# Designing a nanobody against cathepsin X

The target is cathepsin X from Rhabditida.

Target sequence: MNCRRLGKRFSPCGIAATKAFTTYAGGIYNEKTNDDIDHIISVHGWGVDPESSVPYWIGRNSWGTPWGENGWFRIVTSEYKNSSSKYNLKIEEDCVWADPIV

Starting nanobody, numbered sequentially rather than by an antibody scheme: DVQLVESGGGVVQPGGSLRLSCVASGYSIIYLIMGWYRQAPGKEREKVAHINAEGTAYYADSAKGRFTISRDESKNTVYLQMNSLRPEDTAAYYCRALSYDYNILYWGQGTLVTVSS

Computed backbone of the complex, before any changes:
């Protein structure tokens, strides 16, 4: 993980894996929650929706290909509603280098 | 495998202080999200504070201004300094680690904090 270098590289980041997120089936996700980070995903990139101008992260989850967008998800960034981490499962709070030295 | 051992719990009067310690073994805490959680009798477990791999601390509203999470990387230890304790802080306090590499939550055995006059 390295959120500072998200082009072609991926970054492990923590998220709050809420009950609602377990049923995500596509689109640019947002959810206001107070749940704590309990699950690691990888952030692989970012984009901006051309119709809504909503910026989003592109992530890969580990719940299999039937979940989400063939195992992938898109989720709002902290710029959404100027909200820092209110709507993005705290995905930006706990990111580390993509390939930690072991 | 990560193992977590808490210590420092006890009985204190309202307004008192305690310092909890969580010693981690099996993995360096610089690759873990480390946190303190608590569970009062009859209640759900709740976050108190966590410190991410880069050393940034986050607090629950109930802990802000009274509790401080910190870590000592050389001792592979995370601390919770609890000041201005209140009866509602009475709970079992658990250290938790979330591993980026394994995507696994690890829990300590818990240490009991009782705040009563």
């Amino acid at each position: 993980m390295n959120c500072r270098r998200l082009g072609k590289r991926f970054s492990p980041c923590g998220i709050a894996a809420t009950k609602a997120f377990t049923t995500y089936a596509g689109g640019i996700y947002n959810e206001k929650t107070n749940d704590d980070i309990d699950h690691i995903i990888s952030v692989h990139g970012w984009g901006v929706d051309p119709e809504s101008s909503v910026p989003y992260w592109i992530g890969r989850n580990s719940w299999g290909t039937p979940w989400g967008e063939n195992g992938w998800f898109r989720i709002v960034t902290s710029e959404y509603k100027n909200s820092s981490s209110k709507y993005n499962l705290k995905i930006e709070e706990d990111c580390v280098w993509a390939d930690p030295i072991v | 495998d990560v193992q977590l051992v808490e210590s420092g719990g006890g009985v204190v009067q309202p307004g008192g202080s305690l310092r909890l310690s969580c010693v981690a073994s099996g993995y360096s805490i610089i690759y873990l999200i480390m946190g303190w959680y608590r569970q009062a009798p009859g209640k759900e477990r709740e976050k108190v504070a966590h410190i991410n791999a880069e050393g940034t601390a986050y607090y629950a509203d109930s802990a802000k201004g009274r509790f401080t999470i910190s870590r000592d990387e050389s001792k592979n230890t995370v601390y919770l300094q609890m000041n201005s304790l209140r009866p509602e802080d009475t709970a079992a306090y658990y250290c938790r680690a979330l591993s980026y590499d394994y995507n696994i939550l690890y829990w300590g055995q818990g240490t009991l904090v009782t705040v009563s006059s």

All structures and binding outcomes here are computed predictions of the interface, and none has been checked by experiment.

## 1. Mutant p.Tyr58Phe

Problem: What happens when p.Tyr58Phe removes a hydroxyl from the binder's CDR2?

Solution: Predicted binding is about the same, and the starting design remains the running best. Tyr58 rests against target Glu93 and hydrogen-bonds to its backbone. Phenylalanine keeps only the packing, which suggests that this hydrogen bond contributes little.

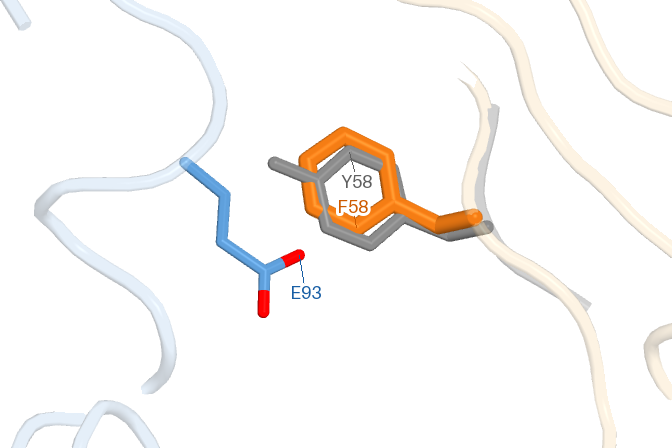
The p.Tyr58Phe substitution beside target Glu93, with the old side chain gray, the new one orange and the target blue. Here and below, any dashes link polar atoms that lie close in one sampled model; some don't hold up in repeat predictions, and the text doesn't count them.

## 2. Mutant p.Ile33Leu, p.Leu105Val

Problem: How does the binder respond to p.Ile33Leu in CDR1 together with p.Leu105Val in CDR3?

Solution: Computed binding goes down. Leu33 still lies against target Asp94, but the shorter Val105 hardly reaches target Asp38. Binder Tyr100 gains a hydrogen bond to target Asp94 as binder His50 loses one, and target Asp36 loses its hydrogen bond with binder Tyr37 and its salt bridge with binder Arg96. Either substitution could be responsible, and neither is kept.

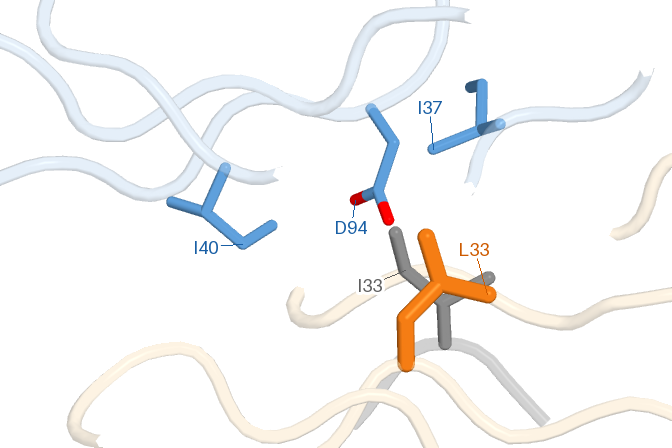
The p.Ile33Leu substitution with target Ile37, Ile40 and Asp94.

## 3. Mutant p.Leu98Tyr

Problem: What does an aromatic ring do in CDR3, introduced by p.Leu98Tyr?

Solution: The mutant is a far poorer predicted binder and is dropped. Leu98 nestles against target Ile37, Asp38 and Ile40, whereas the tyrosine version cannot be placed reliably on the target. The larger, more rigid side chain may not fit this space.

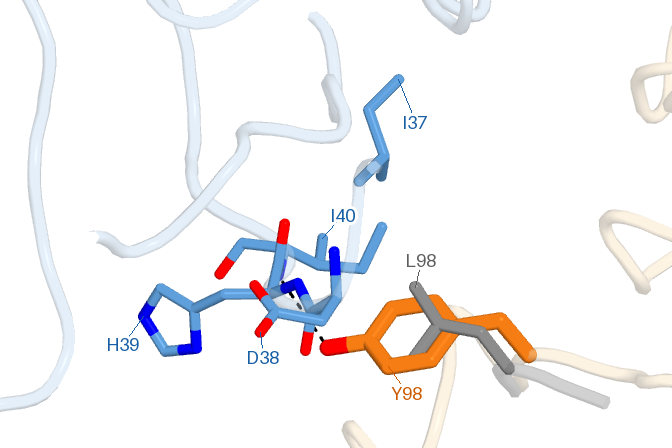
The p.Leu98Tyr substitution with target Ile37, Asp38, His39 and Ile40.

## 4. Mutant p.Asn52Ile, p.Tyr58Asn

Problem: What follows from pairing p.Asn52Ile with p.Tyr58Asn in CDR2?

Solution: The pair is expected to reduce affinity and is set aside. Both original residues hydrogen-bond to the backbone of target Glu93, and neither replacement does. Ile52 still meets target Asp94, while Asn58 only grazes Glu93. Binder Ile33, Leu98 and Tyr100 also lose contacts, but the two substitutions cannot be judged separately here.

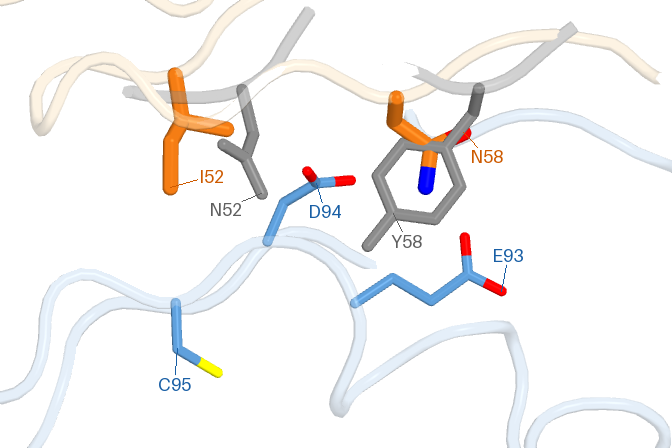
The p.Asn52Ile and p.Tyr58Asn substitutions with target Glu93, Asp94 and Cys95.

## 5. Mutant p.Tyr100Glu

Problem: How does p.Tyr100Glu, exchanging a CDR3 ring for a carboxylate, affect the complex?

Solution: Predicted binding is much weaker, so tyrosine stays. Tyr100 covers target Pro12, Ile40, Asp94 and Val96 and hydrogen-bonds to the Asp94 backbone. With glutamate, no dependable binding arrangement emerges. A negative charge probably suits neither the nonpolar residues nor the nearby aspartate.

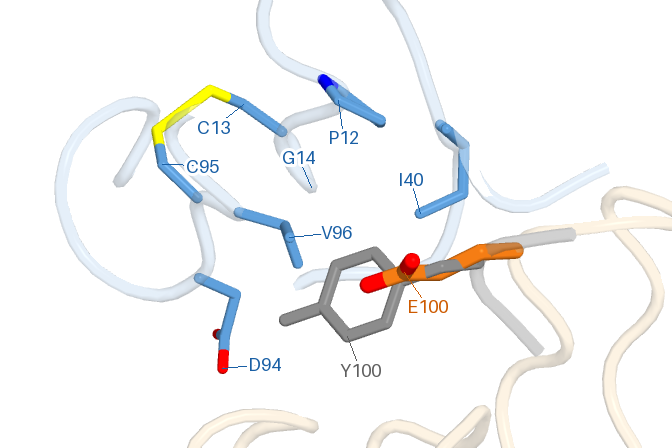
The p.Tyr100Glu substitution among target residues including Pro12, Ile40, Asp94 and Val96.

## 6. Mutant p.Glu54Leu, p.Ala57Leu

Problem: What comes of placing two leucines in CDR2, through p.Glu54Leu and p.Ala57Leu?

Solution: Computed binding goes up, and this mutant becomes the running best. Glu54 only skims target Cys95, whereas Leu54 settles against target Val96. Binder Asn52 also gains a hydrogen bond to target Asp94. Position 57 makes no lasting contact before or after. Removing a negative charge near an acidic surface is a plausible explanation, although the gain belongs to the pair.

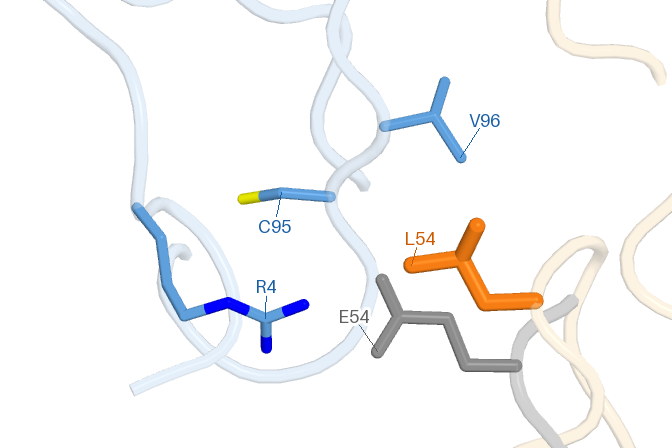
The p.Glu54Leu substitution with target Arg4, Cys95 and Val96.

## 7. Mutant p.Asn52Ile

Problem: On this new background, what does p.Asn52Ile do alone?

Solution: It is expected to reduce affinity sharply and is rejected. Asn52 touches target Asp94 and hydrogen-bonds to it, while the mutant has no trustworthy docked position. Isoleucine is similar in size, but its branched hydrocarbon cannot donate a hydrogen bond, likely making it a poor neighbour for the carboxylate.

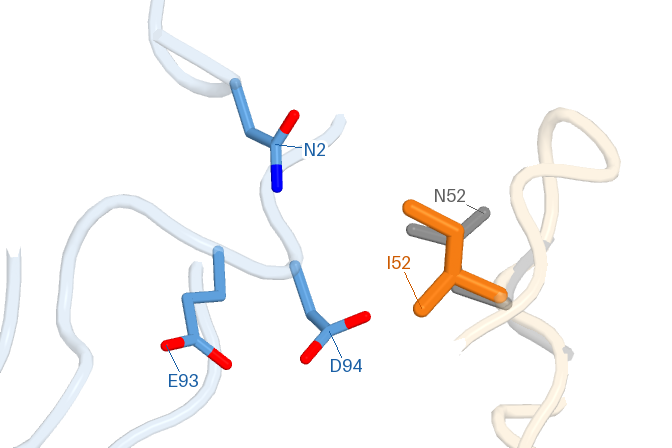
The p.Asn52Ile mutant laid onto the earlier design's pose, with target Asn2, Glu93 and Asp94.

## 8. Mutant p.Arg96Lys

Problem: What happens when p.Arg96Lys trades one positive side chain for another in CDR3?

Solution: Predicted binding is weaker, and arginine is retained. Both residues form a salt bridge with target Asp36 and a hydrogen bond to the backbone of target Ile37. Binder Leu98 even adds a contact with target His39, so the contacts do not explain the decline.

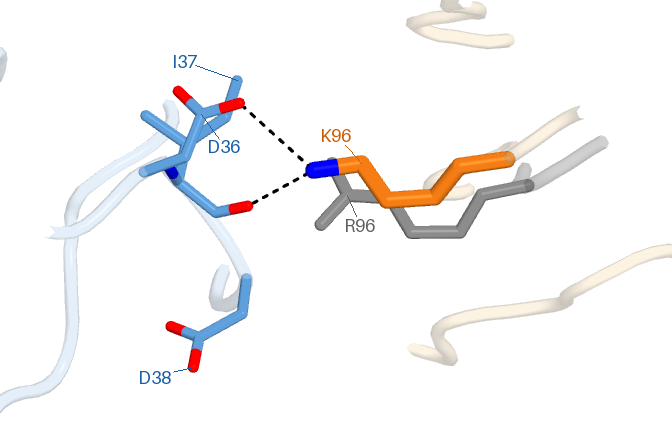
The p.Arg96Lys substitution with target Asp36, Ile37 and Asp38.

## 9. Mutant p.Tyr58His, p.Asn103Val

Problem: What is the joint effect of p.Tyr58His in CDR2 and p.Asn103Val in CDR3?

Solution: Computed binding holds roughly level, leaving the running best unchanged. His58 preserves the contacts with target Glu93 and hydrogen-bonds to target Asp94 instead of target Asn2. Val103 lies against target His39 and Ile40 but lacks asparagine's hydrogen bonds to them. Gains and losses may cancel, or both substitutions may matter little.

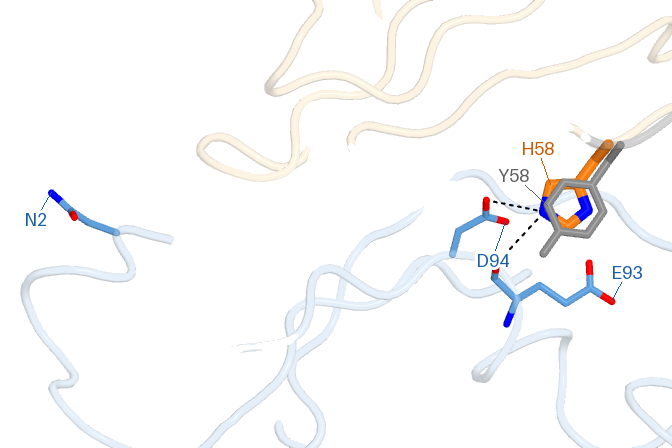
The p.Tyr58His substitution with target Asn2, Glu93 and Asp94.

## 10. Mutant p.Asn52Gly

Problem: How does the binder fare when p.Asn52Gly removes this CDR2 side chain?

Solution: It is a poorer predicted binder, so Asn52 stays. Glycine loses the hydrogen bond to target Asp94 and nearly all contact with it, though binder Tyr100 picks up target Cys13. Together with the isoleucine result, this points to the amide as the useful feature.

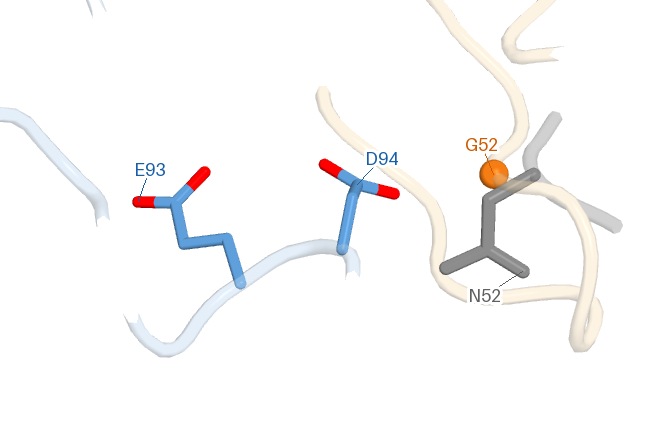
The p.Asn52Gly substitution with target Glu93 and Asp94.

## 11. Mutant p.Tyr100Phe, p.Leu105His

Problem: What results from combining p.Tyr100Phe and p.Leu105His in CDR3?

Solution: Computed binding goes down steeply, and both are discarded. In the running best, Tyr100 hydrogen-bonds to the backbone of target Asp94 and Leu105 leans on target Asp38. The mutant yields no reliable complex, so the cause could be the missing hydroxyl, the polar ring replacing leucine, or both.

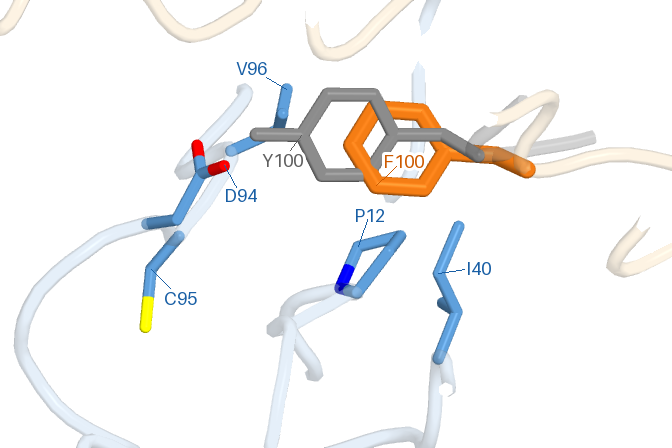
The p.Tyr100Phe substitution with target Pro12, Ile40, Asp94, Cys95 and Val96.

## 12. Mutant p.Tyr100Glu

Problem: What does p.Tyr100Glu do now that the binder carries Leu54 and Leu57?

Solution: Predicted binding is again far weaker, and the running best stands. Tyrosine spans target Pro12, Ile40 and Val96, while the glutamate mutant finds no convincing placement. The same result on two backgrounds supports a mismatch between its charge and this largely nonpolar patch.

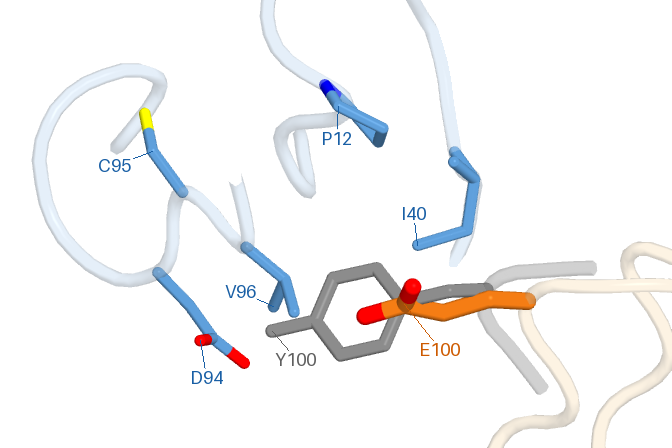
The p.Tyr100Glu substitution with target Pro12, Ile40, Asp94, Cys95 and Val96.

## 13. Mutant p.Tyr58Arg

Problem: What changes when p.Tyr58Arg puts a long, charged side chain in CDR2?

Solution: The substitution is expected to enhance affinity and joins the running best. Arg58 keeps the packing and backbone hydrogen bond at target Glu93, though the bond to target Asn2 disappears. Binder Lys47 also no longer sits near the like charge of target Lys90. Arg58 shows no salt bridge in this model, but attraction to target Glu93 and Asp94 could explain why it helps where phenylalanine does not.

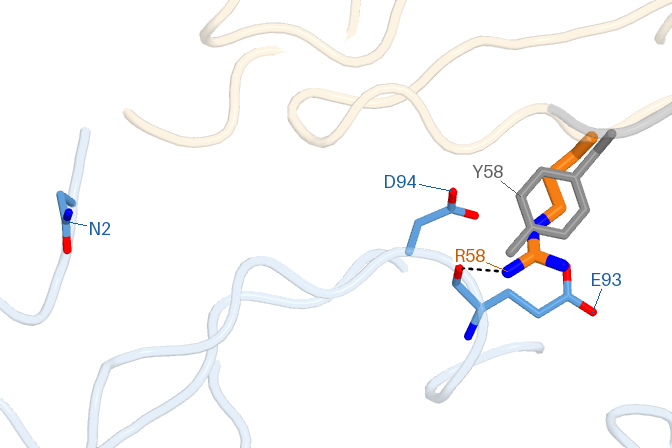
The p.Tyr58Arg substitution with target Asn2, Glu93 and Asp94.

## 14. Mutant p.Ile29Ser

Problem: What is the effect of p.Ile29Ser, which makes a CDR1 residue small and polar?

Solution: This is a better predicted binder and the new running best. Neither residue has a stable contact with the target, so the effect is presumably indirect, perhaps through loop shape. Binder Leu32 now meets target Ile40, while target Asp94 gains packing from binder Ile33 and a salt bridge from binder Arg58. In exchange, binder His50 loses packing and binder Tyr100 loses its hydrogen bond to the Asp94 backbone.

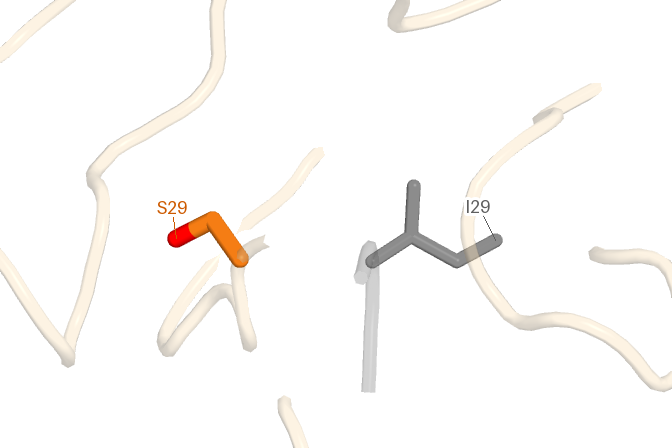
The p.Ile29Ser substitution, with the old binder laid onto the new pose and no target residue near enough to draw.

## 15. Mutant p.Asn52Gln, p.Tyr100Arg

Problem: How do p.Asn52Gln in CDR2 and p.Tyr100Arg in CDR3 behave together?

Solution: Predicted binding is weaker, and neither is carried forward. The longer Gln52 touches target Asp94 without hydrogen-bonding to it. Arg100 keeps contact with target Ile40 but trades target Pro12 for Val96. The backbone of binder Ala53 gains a hydrogen bond to Asp94, while binder His50 loses its own and binder Arg58 lets go of target Glu93. Either substitution might drive this rearrangement.

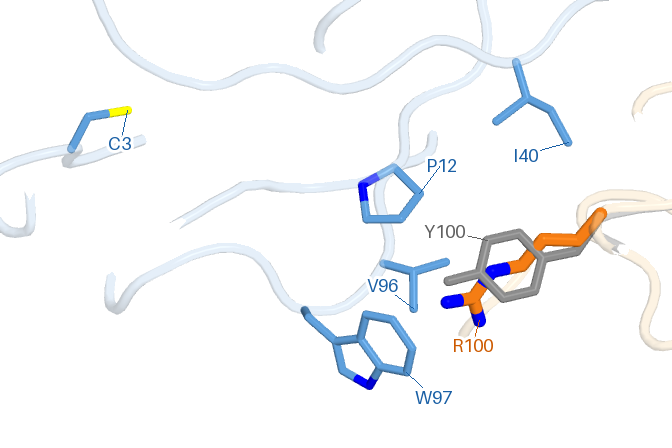
The p.Tyr100Arg substitution with target Cys3, Pro12, Ile40, Val96 and Trp97.

## 16. Mutant p.Leu54Asn

Problem: What happens when p.Leu54Asn brings a neutral amide to this CDR2 position?

Solution: Expected affinity is essentially unchanged, and Leu54 stays. Packing against target Val96 gives way to a hydrogen bond with the backbone of target Cys95, and binder Lys47 loses its salt bridge to target Asp36. Position 54 seems to accept either kind of uncharged contact.

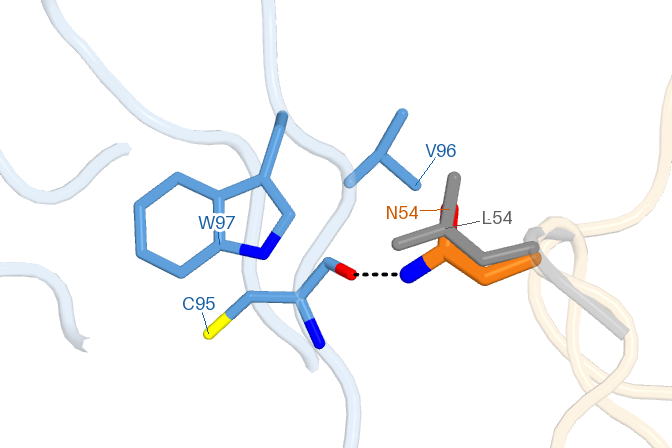
The p.Leu54Asn substitution with target Cys95, Val96 and Trp97.

## 17. Mutant p.Ala53Val, p.Asn103Leu

Problem: What does added hydrophobic surface do, with p.Ala53Val in CDR2 and p.Asn103Leu in CDR3?

Solution: Computed binding goes down greatly, and the pair is rejected. Val53 presses against target Val96, which alanine scarcely reaches. Leu103 still contacts target Ile40 but loses the hydrogen bonds to its backbone and to target His39. Mutant 9 tolerates losing those bonds, so leucine's shape or crowding at position 53 may matter more.

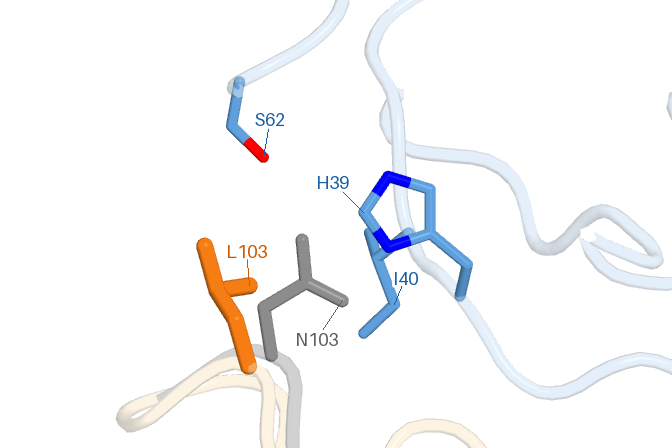
The p.Asn103Leu substitution with target His39, Ile40 and Ser62.

## What the target favors

The overall best is mutant 14, which carries p.Ile29Ser, p.Glu54Leu, p.Ala57Leu and p.Tyr58Arg. Its predicted binding is far stronger than that of the starting design, and its interface is modelled with confidence.

Final sequence: DVQLVESGGGVVQPGGSLRLSCVASGYSSIYLIMGWYRQAPGKEREKVAHINALGTLRYADSAKGRFTISRDESKNTVYLQMNSLRPEDTAAYYCRALSYDYNILYWGQGTLVTVSS

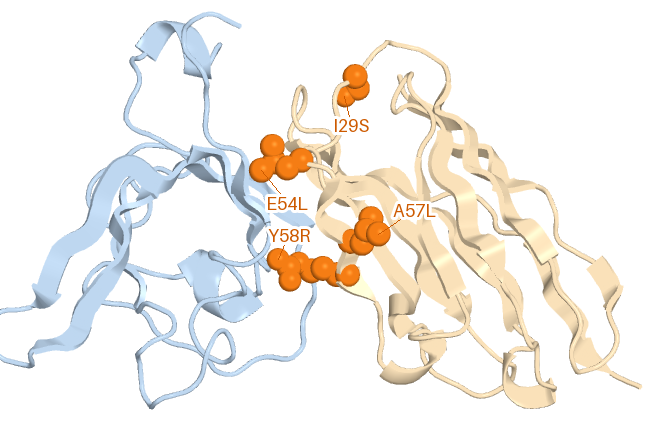
The final complex, with the target pale blue, the binder pale orange and side chains that differ from the start as orange spheres.

The predictions favor hydrogen-bond donors and positive charges facing the target's acidic residues. Binder His50, Asn52 and Arg58 surround target Asp94, with Arg58 also holding Glu93. Framework Tyr37 and Lys47 engage target Asp36, and binder Arg96, preferred over lysine, bonds to the neighbouring Ile37 backbone.

Around target Pro12, Ile40 and Val96, they favor well-fitted hydrophobic and aromatic side chains, supplied by binder Leu32, Leu98 and Tyr100, with Asn103 adding hydrogen bonds alongside. Binder position 54 does comparably with leucine or asparagine, and serine is preferred to isoleucine at position 29, outside the contact surface.

The predictions argue against glutamate at binder position 100, tyrosine at 98, and isoleucine or glycine at 52. Substitutions at 33, 53 and 105 appear only in pairs with weaker predicted binding, so those positions call for caution, although their individual effects remain unknown.